How can a small helical protein grip a surface that mixes oily side chains, aromatic rings and charges? This site on an RNase H type-1 domain-containing protein from Blautia presents all three, so a partner must cover greasy patches while compensating polar groups for the water they lose.

The target sequence is: MWKVDIYLETDSKVQKNMDRRCGYVLETICAGAIRTVEGFSRISGTYHSANLQNLAAALSRITKTSRICVHTEDAYVAAHITKLSEMAETSWKDSKGGMIRNADLWKNIWELAEKHRLEITANTDKHSYSGWLQEQMTAGRCEKDVEKQTERKVMRQMSGYHY

The starting minibinder, 74 residues long, is: MSFELEKELYQFMRLLEYLEELVKGNKEFEREYRSYKKKFEKHKKNEIGDVAEFRRDKKALEKFAKKVLEAAAQ

Modelled complex:
């Protein structure tokens, strides 16, 4: 089973629905060598929904059964990751029988996790790539959705690192 | 500095962060770790002024990290 760390960042923690720059790093260590793949995008949403879309983009690049730790300062995302199977079992509904916030995004994340049998945990500590990601986003490194699909092919090649 | 070199510099830092707790208790490992930390700070300050030197240092750090990780697995 692969071990992958996912580091998430966005250019703003403002809660409003707005256009944001987002980025992630996928990291693995094998035989003393660190391998990383990254992606950047413009995402429309609230702070929480943008982080979920960014997470989904990162997860979509993982095509092998993996143990995943998600690093994000967004406590909402981290807390819900620990309850992902429970939310799926309740069909993405709250105690009032209505859909939870961001239900479609959480459903997509769950489907991505099930597709390749991903074990996902989370960590809310400030992460090592936060400064670097913010610098790249400030420099304007953002990619279109089509380029994200091309990067999925690159991640498949990267995920062959056992050496 | 190019995007690829920035990425490689962060990977260097990340290896040091992985090793920090693992080298404790072994004086030889601690000495080598401190040497690589100094090399990281130099390369960071100089924005990787000498790419060949940086890449040699990074490969050497990776070899050291493999040795430390193997020792920790026993």
């Amino acid at each position: 089973m692969w071990k992958v760390d996912i580091y998430l960042e966005t250019d703003s923690k403002v809660q409003k629905n707005m256009d944001r720059r987002c980025g992630y790093v996928l990291e693995t260590i094998c035989a003393g060598a660190i391998r990383t793949v990254e992606g950047f995008s413009r995402i429309s949403g609230t702070y929480h929904s943008a982080n979920l879309q960014n997470l989904a983009a990162a997860l979509s690049r993982i095509t092998k059964t993996s143990r995943i730790c998600v690093h994000t300062e967004d406590a909402y995302v981290a807390a819900h990751i620990t309850k992902l199977s429970e939310m799926a079992e309740t069909s993405w509904k709250d105690s009032k029988g209505g859909m939870i916030r961001n239900a479609d995004l959480w459903k997509n994340i769950w489907e991505l996790a099930e597709k390749h049998r991903l074990e996902i945990t989370a960590n809310t500590d400030k992460h090592s790539y936060s400064g670097w990601l913010q610098e790249q986003m400030t420099a304007g490194r953002c990619e279109k959705d089509v380029e994200k699909q091309t990067e999925r092919k690159v991640m498949r090649q990267m995920s062959g690192y056992h050496y | 500095m190019s995007f690829e070199l920035e990425k490689e510099l962060y990977q260097f830092m990340r290896l040091l962060e992985y090793l920090e707790e693992l080298v404790k208790g072994n004086k030889e490992f601690e000495r080598e770790y401190r040497s690589y930390k100094k090399k990281f700070e130099k390369h960071k300050k100089n924005e990787i002024g000498d790419v060949a030197e940086f890449r040699r240092d990074k490969k050497a750090l990776e070899k050291f990290a493999k040795k430390v990780l193997e020792a920790a697995a026993q």

Every structure and outcome here comes from computation rather than measurement. Each mutant is built on, and compared with, the best design so far, called the incumbent.

## Mutant 1: position 10

The binder's Tyr10, on its first helix, rests against the target's Tyr129 and Trp132. Does arginine in place of Tyr10 weaken or strengthen the association?

It is predicted to weaken it, and no reliable bound arrangement emerges. A flexible, charged chain probably suits these aromatic neighbours less well than a ring.

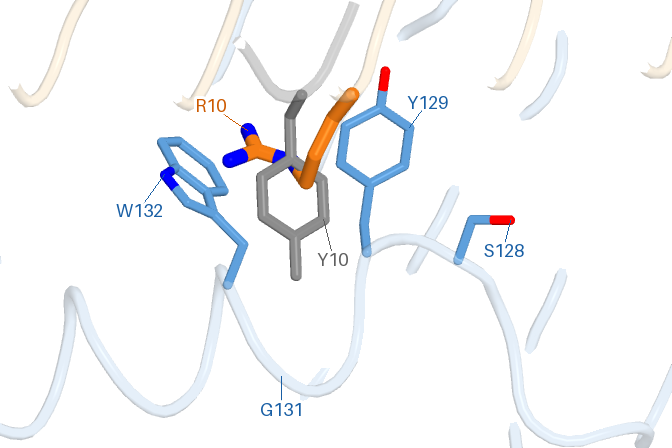
Arginine (orange) in place of Tyr10 (gray), with target residues in blue, including Tyr129 and Trp132. These views use one predicted model apiece and draw its polar contacts as dashes; the text counts only contacts that most of the models share.

## Mutant 2: position 15

The binder's Leu15 touches the target's Gly32 and Ile34. Would alanine in place of Leu15 make the binder better?

Probably not; it looks unchanged, and leucine stays. Alanine only grazes Ile34, while the binder's Arg14 gains packing against the target's Glu27. Leucine's bulk seems dispensable.

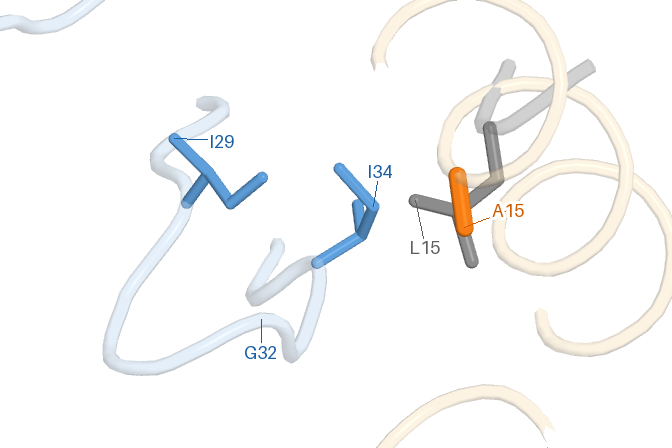
Alanine in place of Leu15, beside the target's Ile29, Gly32 and Ile34.

## Mutant 3: positions 11 and 14

The binder's Gln11 touches the target's Ile34 and hydrogen-bonds to Thr36. The binder's Arg14 forms a salt bridge with the target's Glu27, hydrogen-bonds to Tyr7 and lies against Ser128 and Tyr129. Would phenylalanine in place of Gln11, with glutamine in place of Arg14, hurt binding?

Yes, it is predicted to hurt badly, leaving no dependable placement. Lost polar partnerships are a plausible cause, though this pair cannot apportion the blame.

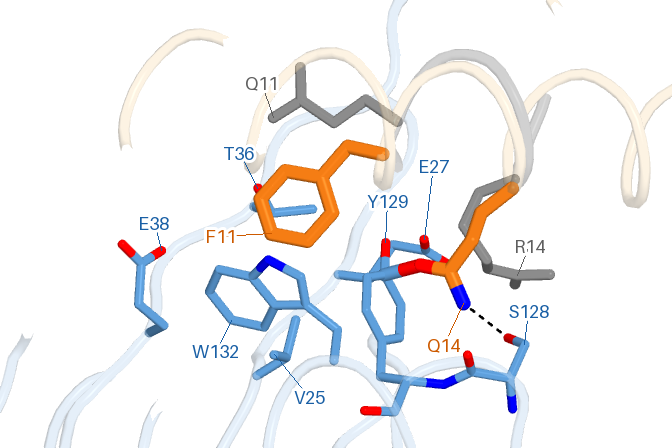
Phenylalanine in place of Gln11 and glutamine in place of Arg14, near the target's Glu27, Thr36 and Tyr129.

## Mutant 4: position 6

The binder's Glu6, early in the first helix, hydrogen-bonds to the target's Gln136. Does aspartate in place of Glu6 give the target a stronger partner?

Yes, a stronger one by prediction, and it becomes the incumbent. Asp6 hydrogen-bonds to both Trp132 and Gln136 of the target, despite the like charge of nearby Glu135. The binder's Tyr10 and Arg14 also gain hydrogen bonds to the target's Ser128. The shorter chain may let the helix settle more snugly.

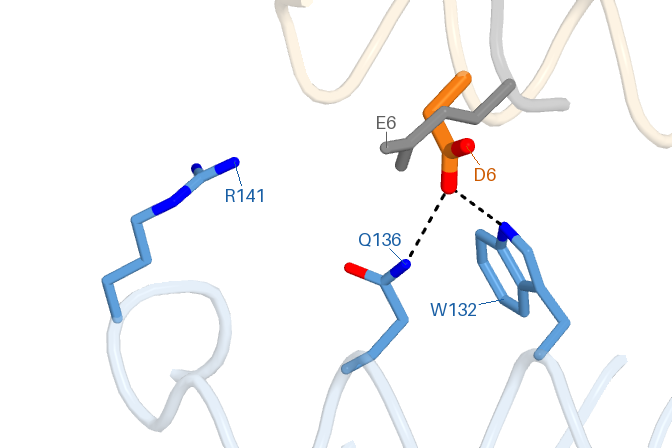
Aspartate in place of Glu6, with the target's Trp132, Gln136 and Arg141.

## Mutant 5: position 69

The binder's Leu69, on the third helix, leans on the target's Ile29. Does arginine in place of Leu69 improve binding, or is it a liability?

It is a severe predicted liability, and the binder's position becomes uncertain. Burying a charge against an oily side chain is probably costly.

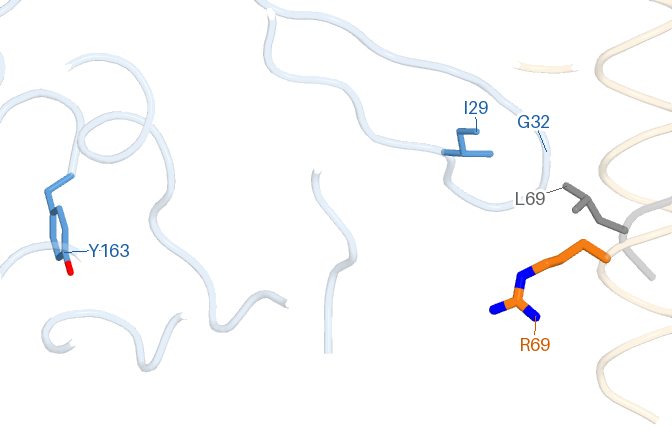
Arginine in place of Leu69, near the target's Ile29, Gly32 and Tyr163.

## Mutant 6: position 7

The binder's Lys7 lies against the target's Thr36 and Glu38, hydrogen-bonding to the backbone of the former and forming a salt bridge with the latter. Should we worry about arginine in place of Lys7?

Yes, binding is predicted to worsen. Arginine keeps the salt bridge but loses Thr36, and the binder's Phe3 slips off Glu38. Positive charge alone seems insufficient here.

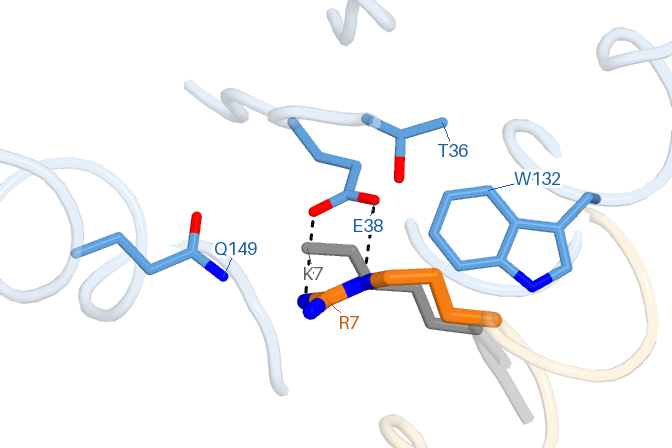
Arginine in place of Lys7, with the target's Thr36, Glu38 and Trp132.

## Mutant 7: position 3

The binder's Phe3 nestles among the target's Glu38, Trp132, Gln136 and Arg141. Does lysine in place of Phe3 weaken or strengthen the association?

It greatly weakens the predicted association, with no trustworthy bound structure. Although several neighbours are polar, they appear to favor a broad, flat ring.

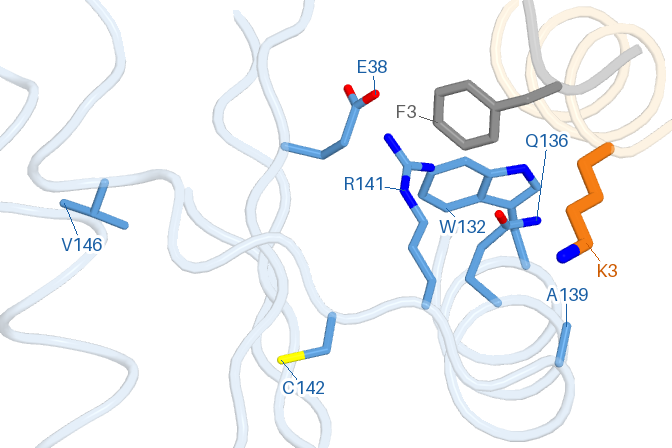
Lysine in place of Phe3, among the target's Glu38, Trp132, Gln136 and Arg141.

## Mutant 8: position 18

The binder's Tyr18, on the first helix, touches the target's Ile29 and Ile34 in the starting design but has no consistent contact in the incumbent. Would lysine in place of Tyr18 make the binder better?

Probably, yes, and Lys18 joins Asp6 in the incumbent. It forms a salt bridge with the target's Glu27 and lies across Ile29 and Ile34. Lysine seems to suit both chemistries, offering a carbon chain to the isoleucines and a positive tip to the acid.

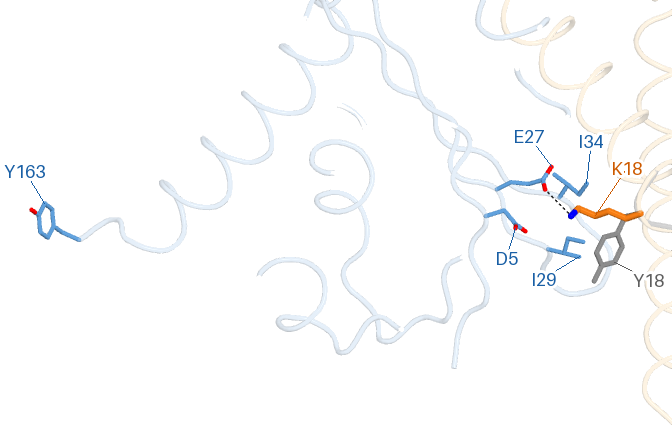
Lysine in place of Tyr18, with the target's Glu27, Ile29 and Ile34.

## Mutant 9: position 32

The binder's Glu32, on the second helix, makes no lasting contact with the target. Would leucine in place of Glu32 hurt how the binder sticks?

Yes, it is predicted to hurt greatly, and no clear binding arrangement remains. Interface contacts do not explain this; an effect on the binder's own fold is possible.

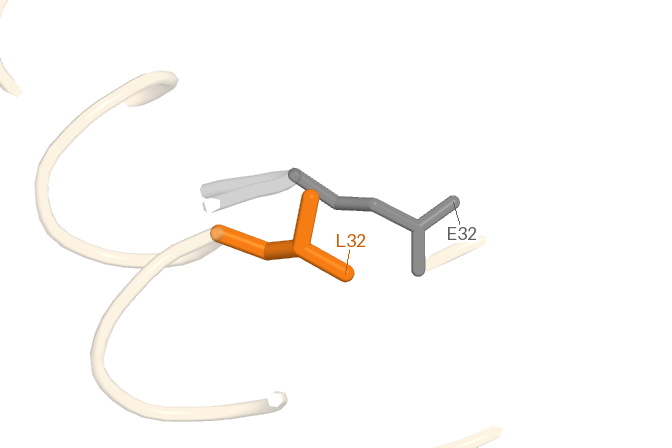
Leucine in place of Glu32, with no target residue near enough to draw.

## Mutant 10: positions 15 and 65

The binder's Leu15 touches the target's Ile34, while its third-helix Ala65 meets the target's Gly32. Does isoleucine in place of Leu15, with asparagine in place of Ala65, give the target a stronger partner?

No, the prediction is an equivalent one, and neither substitution is kept. Both contacts persist, and Asn65 adds a hydrogen bond to the Gly32 backbone. That bond may merely repay the cost of shedding water, or the substitutions may offset each other.

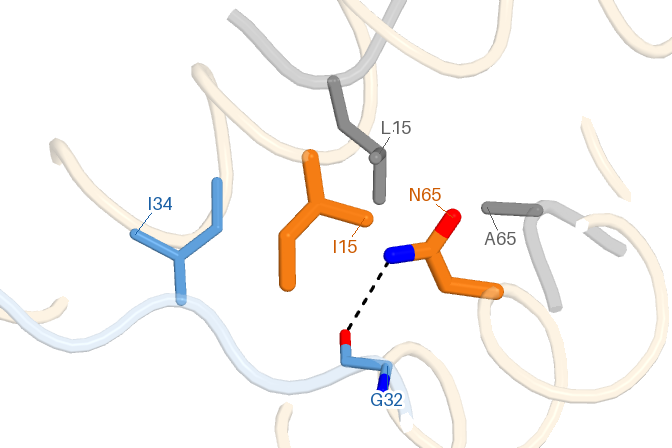
Isoleucine in place of Leu15 and asparagine in place of Ala65, beside the target's Gly32 and Ile34.

## Mutant 11: position 22

The binder's Leu22, late in the first helix, has no regular partner on the target. Does proline in place of Leu22 improve binding, or is it a liability?

Neither; it is predicted to be neutral, and the incumbent stands. Pro22 also lacks a partner, though the binder's Leu15 regains the target's Gly32. Proline usually disrupts helices, but may be tolerated so near the end of one.

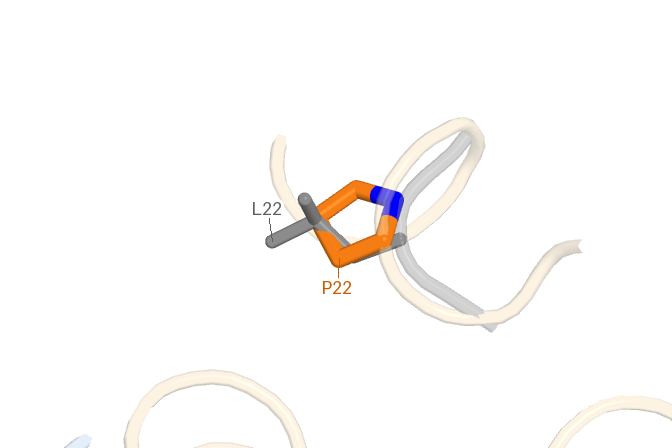
Proline in place of Leu22, with no target residue close enough to show.

## Mutant 12: positions 22 and 65

The binder's Leu22 still sits outside the interface, and its Ala65 against the target's Gly32. Is proline in place of Leu22, with serine in place of Ala65, cause for worry?

No, the pair is expected to enhance binding, and both enter the incumbent. Ser65 keeps touching Gly32 and hydrogen-bonds to its backbone, while the binder's Glu62 loses contact with that glycine. Since proline alone is neutral, serine probably makes the difference, at least alongside proline. Asparagine makes a similar bond without a gain, so small size may matter too.

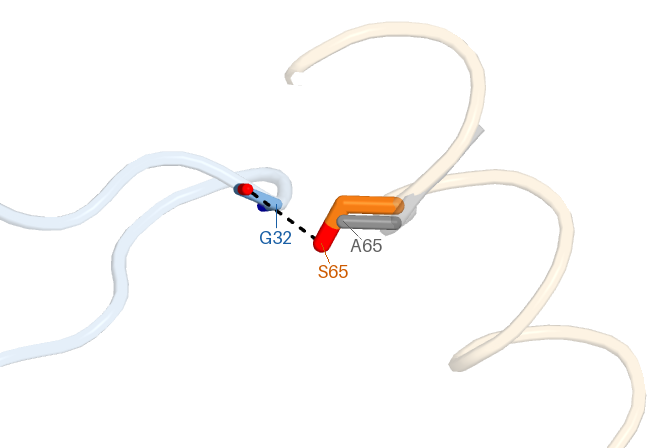
Serine in place of Ala65, beside the target's Gly32.

## Mutant 13: position 11

The binder's Gln11 rests on the target's Ile34 and hydrogen-bonds to Thr36. Does leucine in place of Gln11 weaken or strengthen the association?

It sharply weakens the modelled association, and the binder cannot be placed reliably. Leucine is similar in size but has no side-chain hydrogen bonding, which suggests that the link to Thr36 matters.

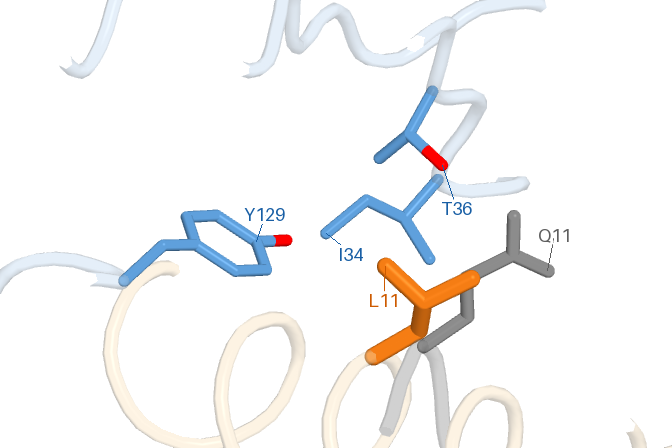
Leucine in place of Gln11, with the target's Ile34, Thr36 and Tyr129.

## Mutant 14: position 14

The binder's Arg14 now hydrogen-bonds to the target's Tyr7 and Ser128, pairs with Glu27 and lies along Ser128 and Tyr129. Would tyrosine in place of Arg14 make the binder better?

Probably not; it looks far worse, with no convincing bound arrangement. A rigid, neutral ring presumably cannot reproduce arginine's network and may crowd the site.

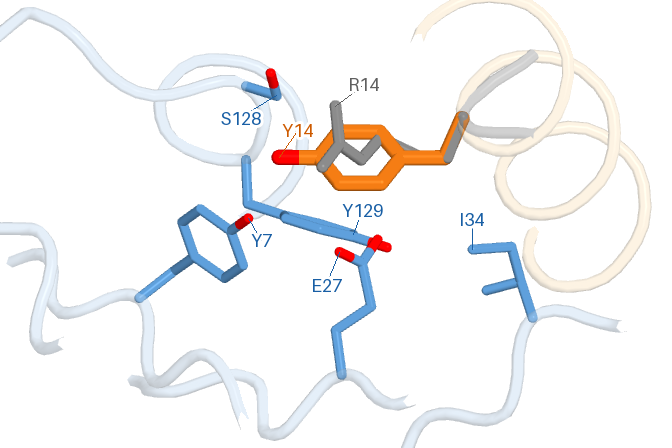
Tyrosine in place of Arg14, overlaid on the earlier design's pose, near the target's Tyr7, Glu27, Ser128 and Tyr129.

## Mutant 15: position 14

Would methionine in place of Arg14, amid the same network of target contacts, hurt how the binder sticks?

Yes, it is predicted to hurt. Methionine still lies against the target's Ser128 and Tyr129, but the salt bridge and hydrogen bonds vanish. A flexible chain apparently fits better than tyrosine, yet does only part of arginine's job.

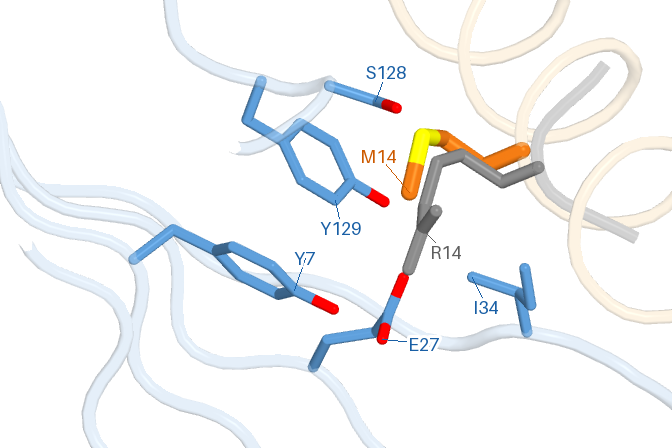
Methionine in place of Arg14, with the target's Tyr7, Glu27, Ser128 and Tyr129.

## Mutant 16: positions 14 and 66

Apart from the Arg14 network, the binder's third-helix Lys66 touches the target's Ala31. Does methionine in place of Arg14, with glutamine in place of Lys66, give the target a stronger partner?

No, a weaker one is predicted. Met14 again keeps only its packing, and Gln66 still touches Ala31. The binder's Lys7 gains contact with the target's Trp132, while its Asp6 nears the target's like-charged Glu135. Losing arginine probably suffices to explain the decline.

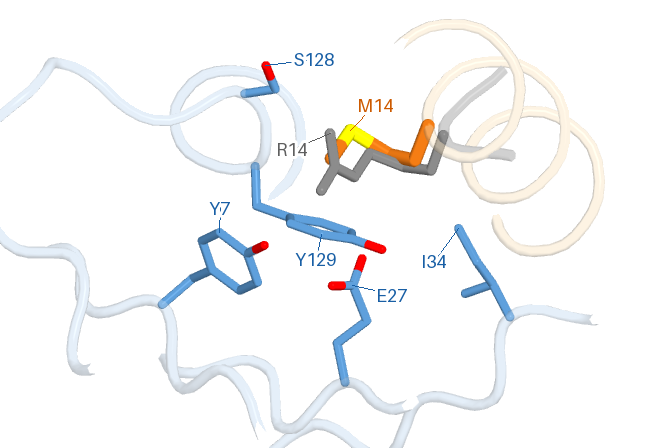
Methionine in place of Arg14, near the target's Tyr7, Glu27, Ser128 and Tyr129.

## Mutant 17: positions 7 and 15

The binder's Lys7 engages the target's Thr36 and Glu38, and its Leu15 meets the target's Ile34. Does phenylalanine in place of Lys7, with glutamate in place of Leu15, improve binding, or is it a liability?

It is a major predicted liability, leaving the bound arrangement unresolved. Phenylalanine cannot make lysine's polar bonds, and glutamate brings charge to an oily patch; either or both could be responsible.

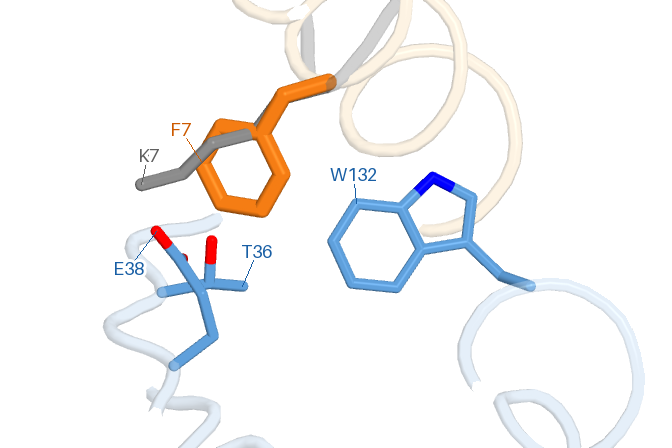
Phenylalanine in place of Lys7, overlaid on the earlier design's pose, with the target's Thr36, Glu38 and Trp132.

## Mutant 18: position 11

The binder's Gln11 still spans the target's Ile34 and Thr36. Should we worry about phenylalanine in place of Gln11 on its own?

Yes, binding is predicted to worsen greatly, with no secure placement. As with leucine, the missing hydrogen bond is a likely cause, perhaps compounded by bulk.

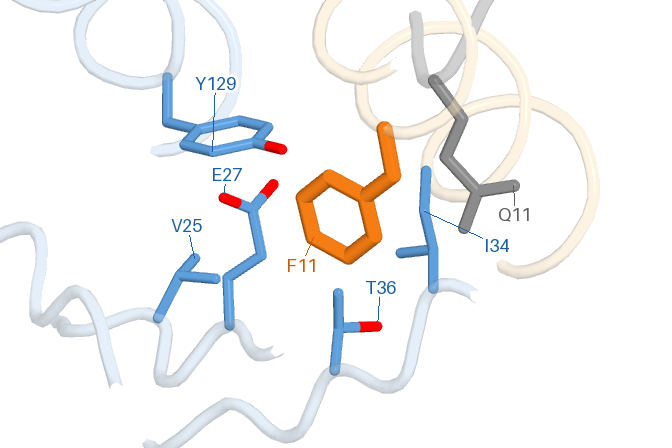
Phenylalanine in place of Gln11, near the target's Ile34, Thr36 and Tyr129.

## The resulting design

The best design overall is mutant 12, whose predicted binding is far better than the starting design's and whose interface is modelled with confidence. It carries aspartate in place of Glu6, lysine in place of Tyr18, proline in place of Leu22 and serine in place of Ala65.

Its sequence is: MSFELDKELYQFMRLLEKLEEPVKGNKEFEREYRSYKKKFEKHKKNEIGDVAEFRRDKKALEKFSKKVLEAAAQ

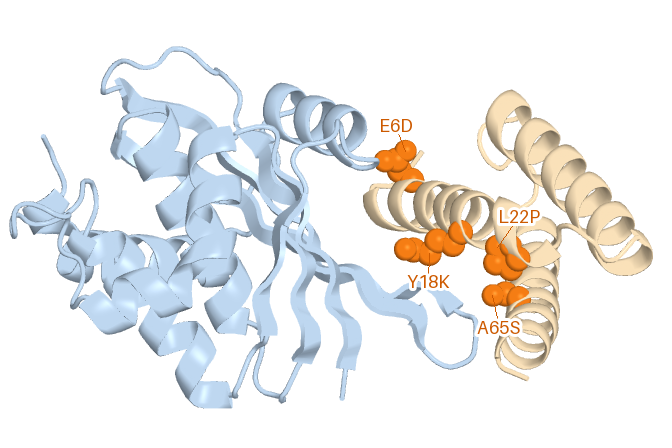
The whole final complex, with the target pale blue, the binder pale orange and side chains that differ from the start as orange spheres.

The predictions favor a binder whose first helix carries most of the interface. They favor aromatic rings at binder positions 3 and 10, around the target's Trp132, and a short acid at 6 to hydrogen-bond with Trp132 and Gln136. Glutamine at 11 suits the target's Thr36. The target's acids call for well-placed positive charges: lysine at 7 for Glu38, and arginine at 14 and lysine at 18 for Glu27. On the third helix, serine at 65, tested alongside Pro22, suits the backbone of the target's Gly32, and leucine at 69 suits its Ile29. Binder position 15 tolerates a smaller nonpolar residue.

The predictions disfavor positive charges at binder positions 3, 10 and 69, oily replacements for Gln11, neutral ones for Arg14, and even arginine in place of Lys7. They also warn against leucine in place of the binder's Glu32, although that position lies outside the interface.